The target is Terrelysin, from Sclerotiniaceae.

Target sequence: MSGKDSSVVIHIKNTMMGGLLEIKNAELKEGKFHEDGNKDVEISAADISKKIATPHTAIDICASASSAGKGLEGSIELYDSGTKICKFTWKDPASGDNDFRVSDFQLGGPYLAIPQGWNRSGSLGRVTVDVMKRE

Starting nanobody, numbered sequentially along its chain: QVQLVESGGGLVQAGGSLRLSCAASGSSVSIGNVGWYRQAPGKQRELVAAIIGSDQIEYADSVKGRFTISRDNAKNTVYLQMNSLKPGDTAVYYCNLQFVKDALMHDYWGQGTQVTVSS

Co-folded model of the target and the binder:
């Protein structure tokens, strides 16, 4: 039985004092991107990859399994005005544990981007990321 | 006021083991990224190991398979177990805690603990 609603809402806050937070190279191996609160209104990976947040604003990226009993797996990359910050990769499989990983991230570098609040079981749920740059 | 205090360094022969501890006060080690960095004389400080957020662990390539980072939230302490030590691991090891609170970046470092690996 697929009692599992595979879904994620990634809420990314641009808390940098100056800089344009950009989403690039959004991909889905499984599932669909969609509007917040409306799984039936799909958003293409290309349109997700155009999302931008100016300082003190946020980006919401919503993705869900295409149908009941299916999994969700995808990735996005974060940029600051053309400079890569990191890559997020997530999995919410039909069965087994969820995962949310950060890669291509320079630990000790100029950025801080910590994903918090995701669930290891059930739906990935709401993931919050505060993006900060050392100034 | 946040304070990080490293301990457990010392002199050890190549092939030996040491366990570093980083005791935190004034903040939890669970609220952000925690890690170990090291700096040899004349070199830049480099990442050794980190826990990103709740449970993602990263290691420098040079220490993978030999070092293990862990965190004990009840004791508010971060550990680095160092096995199969090599002379190239000789450095001052620093504990670091980074987090964002109220749109401000907080970045704290300990005073460091010396690790010397003799051949």
């Amino acid at each position: 039985m697929s009692g599992k609603d595979s879904s994620v809402v990634i809420h990314i806050k641009n808390t940098m004092m100056g800089g344009l937070l950009e989403i690039k190279n959004a991909e889905l191996k499984e599932g669909k991107f969609h509007e917040d609160g409306n799984k039936d209104v799909e958003i293409s990976a290309a349109d997700i990859s155009k999302k931008i947040a100016t300082p003190h604003t946020a980006i919401d990226i919503c993705a869900s399994a295409s149908s009941a009993g299916k999994g969700l797996e995808g990735s996005i990359e974060l940029y600051d005005s053309g400079t890569k910050i990191c890559k997020f990769t997530w999995k919410d499989p039909a069965s087994g544990d969820n995962d949310f990983r950060v890669s291509d991230f320079q630990l000790g570098g100029p950025y801080l981007a910590i994903p918090q609040g995701w669930n290891r079981s059930g739906s990935l749920g709401r993931v919050t990321v505060d993006v900060m740059k050392r100034e | 006021q946040v304070q990080l205090v490293e301990s457990g360094g010392g002199l050890v022969q190549a092939g030996g083991s040491l366990r570093l501890s980083c005791a935190a006060s004034g903040s939890s080690v669970s609220i952000g990224n925690v890690g170990w960095y090291r700096q040899a004389p004349g070199k830049q400080r480099e990442l050794v190991a980190a826990i990103i957020g709740s449970d993602q662990i990263e290691y420098a390539d040079s220490v993978k398979g030999r070092f293990t980072i862990s965190r004990d939230n009840a004791k508010n302490t971060v550990y680095l177990q160092m096995n199969s030590l090599k002379p190239g691991d000789t450095a001052v090891y620093y504990c670091n805690l980074q987090f964002v609170k109220d749109a401000l970046m907080h970045d704290y470092w300990g005073q460091g603990t010396q690790v010397t690996v003799s051949s």

Every structure and every effect on binding described here comes from a computational prediction, not from an experiment.

What happens when Q98V replaces a glutamine in the binder's CDR3 with a shorter, nonpolar valine?

Prediction: The variant performs about as well in silico as the starting design, which is kept. Gln98 rests against the target's Leu112, and Val98 does the same. In this setting, either side chain seems able to supply the nonpolar surface that the leucine meets.

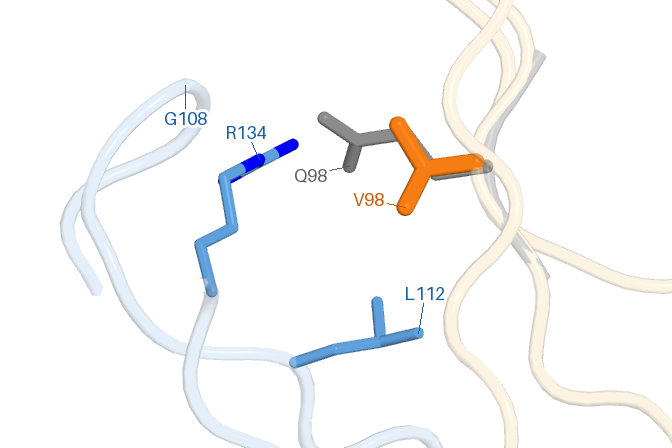
Q98V beside the target's Gly108, Leu112 and Arg134, with the old side chain in gray, the new one in orange and target residues in blue. Each close-up shows one of several predicted models, with close polar atoms joined by dashes; the text counts only contacts that most of the models share.

How does the starting design respond to Q56D, which puts a short, acidic side chain in CDR2?

Prediction: A weaker binder is expected, and Gln56 stays. The glutamine lies against the target's Arg101 and Val102 and forms a hydrogen bond to the backbone of Val102. The aspartate variant cannot be placed reliably, so its contacts are unknown. A negative charge may be unwelcome here, perhaps because the binder's neighboring Asp55 already pairs with Arg101.

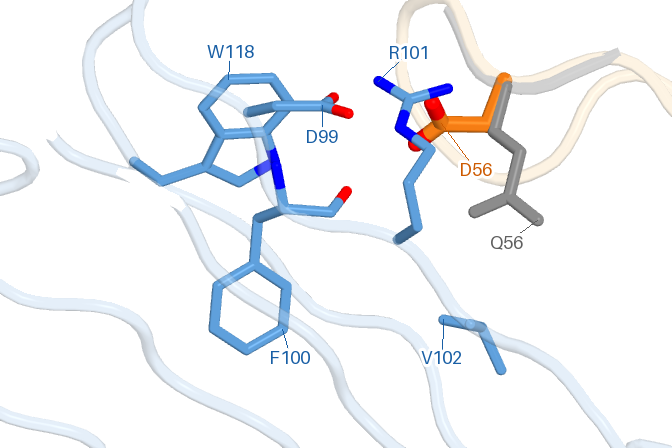
Q56D, laid onto the earlier design's pose, near the target's Arg101, Val102 and Trp118.

What about Q98W, which gives the CDR3 glutamine's place to a bulky tryptophan?

Prediction: This variant underperforms the starting design in silico and is dropped. Whereas Gln98 meets the target's Leu112, no dependable arrangement emerges with Trp98. Since valine is tolerated, a reasonable inference is that the large, rigid ring needs more room than the position offers.

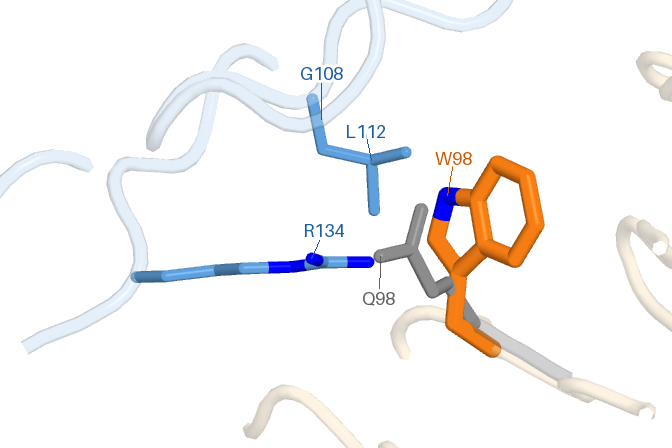
Q98W with the target's Gly108, Leu112 and Arg134.

In CDR1, what is the effect of N33F, a swap from a small amide to an aromatic ring?

Prediction: It outperforms the starting design in silico and becomes the best design so far. Asn33 touches the target's Ile114, while Phe33 meets Leu107. Elsewhere, the binder's Ile52 picks up the Ile114 contact and its Gln98 gains a hydrogen bond to the target's Arg134, although a backbone hydrogen bond between binder Ile31 and target Gln116 is lost. Phenylalanine probably suits this hydrophobic surface because, unlike asparagine, it has no polar groups to satisfy once buried.

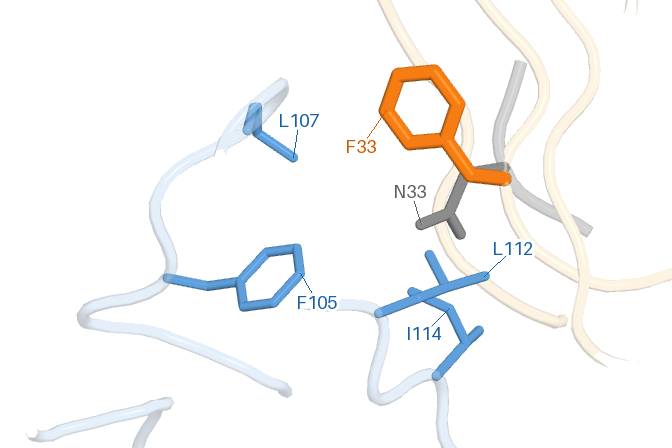
N33F among the target's Phe105, Leu107, Leu112 and Ile114.

With Phe33 in place, what follows from A103W, which turns a CDR3 alanine into tryptophan?

Prediction: The variant is expected to be a stronger binder, so the best design so far now carries N33F/A103W. Ala103 only grazes the target's Thr15 and Met132, but Trp103 reaches Lys13, His56 and Thr57. Its broad ring probably helps by covering surface that a methyl group leaves exposed. Other binder residues adjust too: Phe33 moves from the target's Leu107 to Leu112, Val100 trades Leu112 for Thr15, and Gln98 loses its hydrogen bond to Arg134.

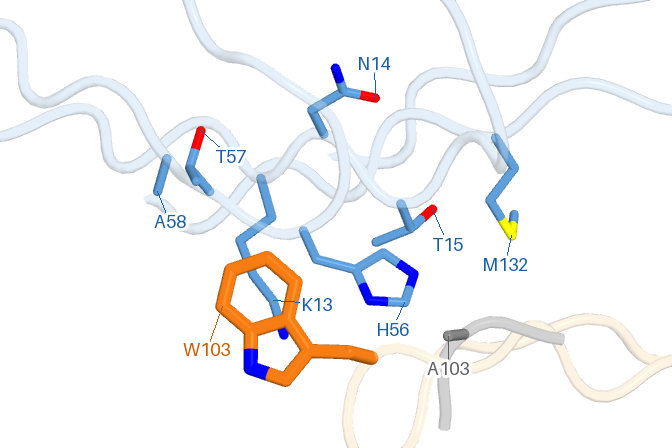
A103W with target residues including Lys13, Thr15, His56, Thr57 and Met132.

How does this design fare with Q56E, which keeps the length of the CDR2 glutamine but adds a negative charge?

Prediction: It underperforms in silico, and the swap is set aside. Glu56 retains the hydrogen bond to the backbone of the target's Val102 but no longer lies snugly against Arg101 and Val102. The binder's Asp55 also loses a contact with the target's Trp118. As both acidic residues do poorly here, charge is a likelier cause than length.

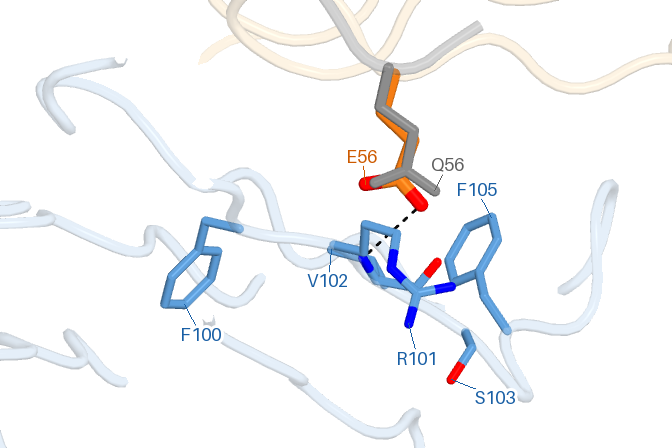
Q56E near the target's Arg101, Val102 and Phe105.

What does G32L do, placing a branched, hydrophobic side chain where CDR1 has a glycine?

Prediction: A much weaker binder is expected, so Gly32 remains. The glycine just brushes the target's Ile114 and Gln116, whereas Leu32 presses against both and against Asp130. Meanwhile, the binder's Gln98 and Asp55 lose touch with the target's Leu112 and Trp118, respectively. The loop may depend on glycine's small size or backbone freedom, which added contacts cannot replace.

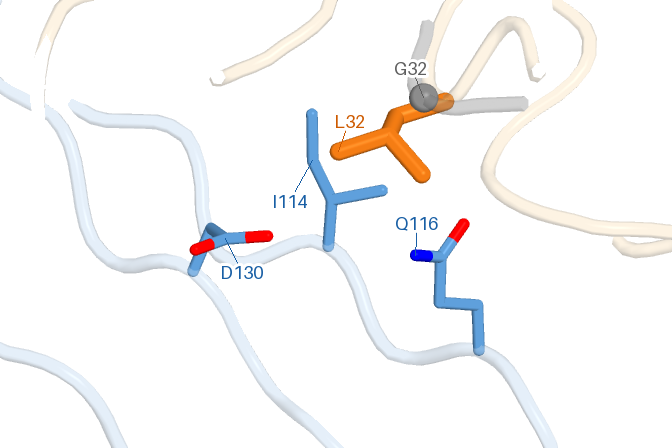
G32L beside the target's Ile114, Gln116 and Asp130.

And G32K, which offers a flexible, positively charged lysine at the same position?

Prediction: This variant underperforms the best design so far by a wide margin in silico and is discarded. Lysine could in principle pair with the target's Asp130, but the modelled complex is too uncertain to show what replaces glycine's light contacts. Similar results for two very different side chains suggest that the cost lies in losing glycine.

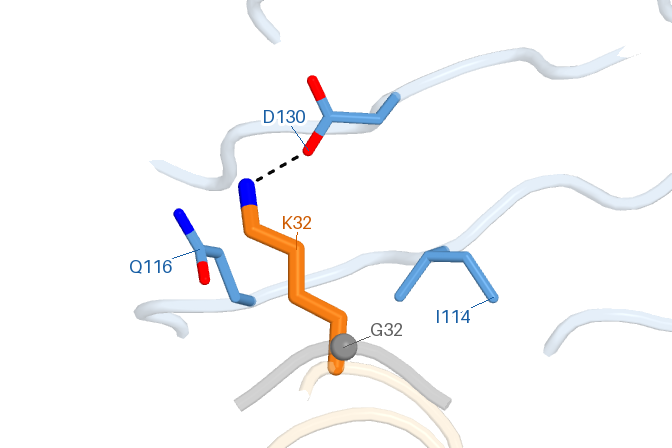
G32K beside the target's Ile114, Gln116 and Asp130.

What happens in CDR2 when Q56W introduces a large, uncharged ring?

Prediction: Expected binding is about the same, and Gln56 is retained. Trp56 gives up the contact with the target's Arg101 and the hydrogen bond to Val102, resting instead on Val102, Phe105 and Pro115. The binder's Asn96 and Gln98 gain hydrogen bonds to the target's Arg134, and a backbone hydrogen bond links binder Trp103 to target His56, while binder Asp55 leaves Trp118. Gains and losses appear to cancel, and the position seems to tolerate bulk better than negative charge.

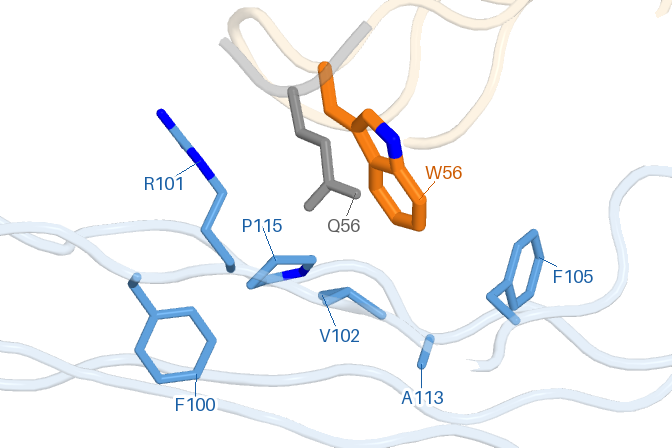
Q56W with the target's Arg101, Val102, Phe105 and Pro115.

How does I52W, from an aliphatic to an aromatic side chain in CDR2, compare?

Prediction: It roughly matches the best design so far in silico and is not carried forward. Ile52 contacts the target's Ile114, and Trp52 adds Phe105. The backbone hydrogen bond between binder Ile31 and target Gln116 returns, as does the bond from binder Gln98 to target Arg134, and the binder's Ser54 replaces Asp55 against the target's Trp118. These extra contacts bring no clear predicted benefit.

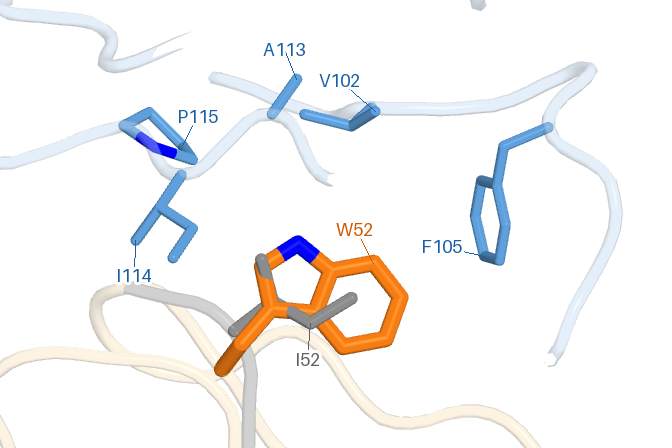
I52W near the target's Phe105, Ile114 and Pro115.

What comes of G32M, which gives the CDR1 glycine position an unbranched, nonpolar methionine?

Prediction: The variant is expected to be a weaker binder, so glycine stays. Like Gly32, Met32 only skims the target's Ile114 and Gln116. The binder's Ile52 loses its contact with Ile114, while its Trp103 gains the target's Asn14 and Thr15. The penalty is smaller than with leucine or lysine, but it again suggests that a side chain here disturbs the fit.

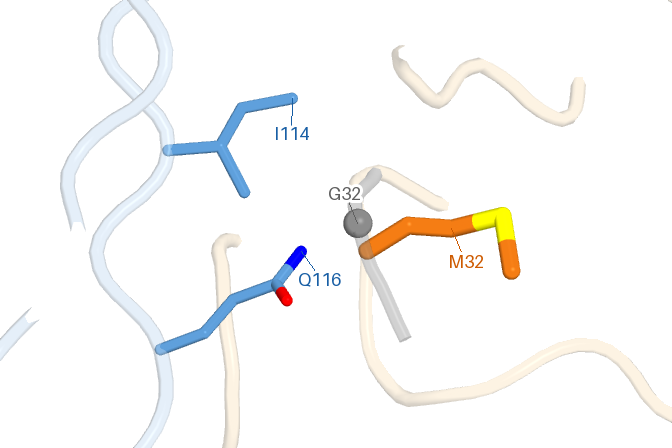
G32M beside the target's Ile114 and Gln116.

In CDR3, what is the result of V100R, which exchanges a compact valine for a long, positively charged arginine?

Prediction: It underperforms heavily in silico, and Val100 is kept. The valine nestles against the target's Thr15, Asp130 and Met132. Arg100 holds on to the latter two and forms a salt bridge with Asp130, but loses Thr15. The binder's Trp103 and Asp55 also part from the target's Thr57 and Trp118, although its Gln98 and Met105 gain contacts with Arg134 and Leu112. Compact shape may matter more here than a charge pair, which must repay the cost of shedding water.

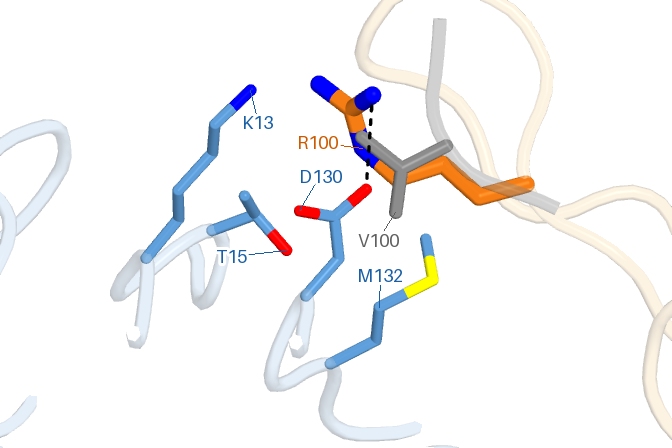
V100R among the target's Lys13, Thr15, Asp130 and Met132.

What about I52L, which moves the branch point of the CDR2 isoleucine?

Prediction: Performance in silico is essentially unchanged, and Ile52 stays. Leu52 makes only glancing contact with the target's Ile114, where isoleucine sits more firmly, and the binder's Asp55 loses the target's Trp118. Together with the tryptophan result, this suggests that the position accepts several hydrophobic shapes.

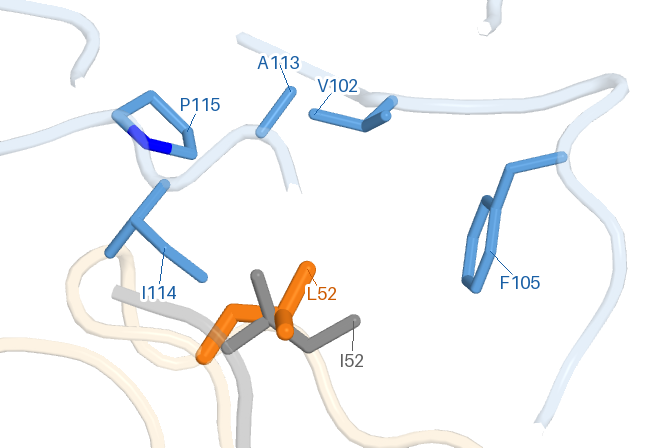
I52L near the target's Val102, Phe105 and Ile114.

How does the CDR3 swap Q98V behave in the design that carries N33F/A103W?

Prediction: It outperforms that design by a large margin in silico and becomes the best design so far. Gln98 rests only on the target's Leu112, while Val98 contacts both Leu112 and Met132. The binder's Asn96 gains a hydrogen bond to the target's Arg134, and its Trp103 adds Thr15. Binder Asp55 loses target Trp118 here too, so that contact seems dispensable.

In the starting design, the same swap makes no clear difference and the valine meets only Leu112. Phe33, Trp103 or both may seat the binder so that valine can reach both hydrophobic residues, though these variants do not separate their roles.

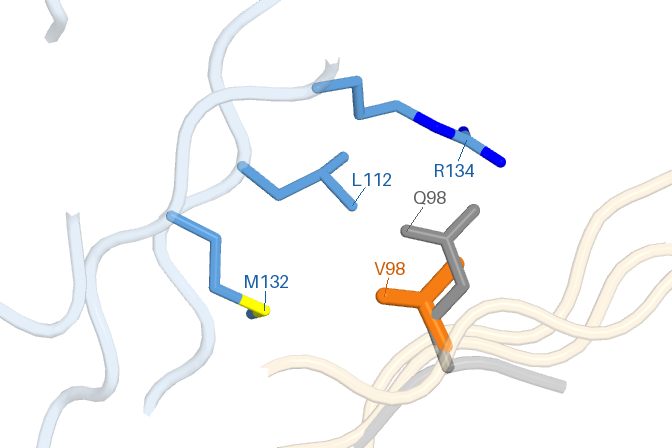
Q98V with the target's Leu112, Met132 and Arg134.

Next door in CDR3, what does F99Y change by adding a hydroxyl group to the ring?

Prediction: The variant is expected to bind about as well as the best design so far, which keeps Phe99. The phenylalanine scarcely reaches the target's Met132, and Tyr99 has no consistent contact with the target. This position probably contributes little to the interface directly.

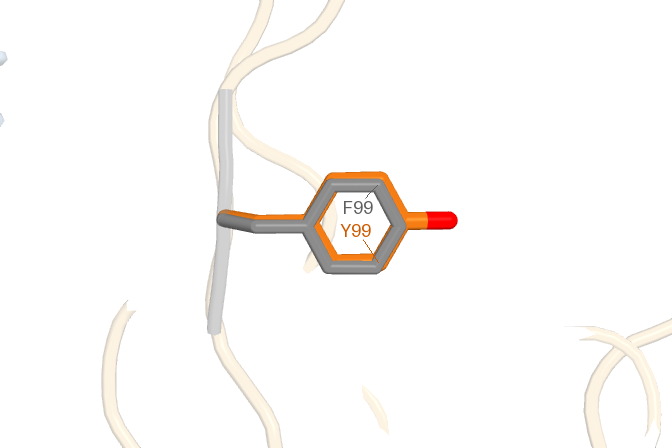
F99Y, with no target residue close enough to be drawn.

The best design overall carries N33F/Q98V/A103W. It is expected to be a much stronger binder than the starting design, and its interface is predicted with confidence.

Final sequence: QVQLVESGGGLVQAGGSLRLSCAASGSSVSIGFVGWYRQAPGKQRELVAAIIGSDQIEYADSVKGRFTISRDNAKNTVYLQMNSLKPGDTAVYYCNLVFVKDWLMHDYWGQGTQVTVSS

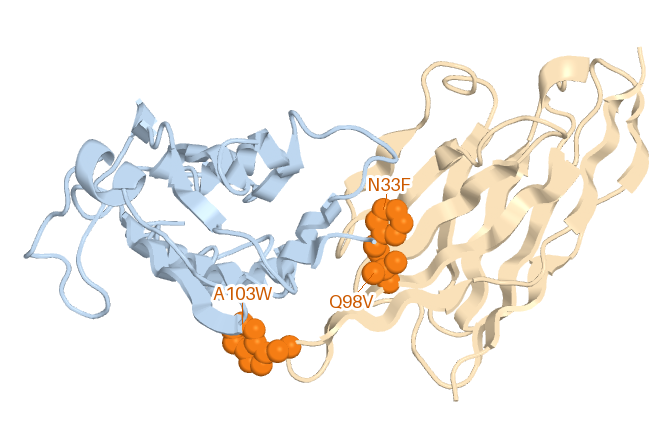
The whole final complex, with the target in pale blue, the binder in pale orange and the side chains changed by N33F/Q98V/A103W as orange spheres.

Against Terrelysin, the predictions favor a binder that covers the target's strand residues Leu112, Ile114 and Met132 with well-fitting hydrophobic side chains: an aromatic ring at binder position 33 and compact valines at 98 and 100. They also favor a large ring at 103, spanning the target's Lys13, Thr15, His56 and Thr57. The benefit of Val98 appears only in the design that already has both rings. Binder position 52, against the target's Phe105 and Ile114, accepts isoleucine, leucine or tryptophan.

Polar contacts complete the modelled interface, although most are not tested by a swap. The binder's Asp55 forms salt bridges with the target's Arg101 and Arg120, its Gln56 bonds to the backbone of Val102, and its Tyr37, Asn96 and Asp107 all engage Arg134. The predictions favor keeping glycine at binder position 32 and avoiding a negative charge at 56, tryptophan at 98 and arginine at 100.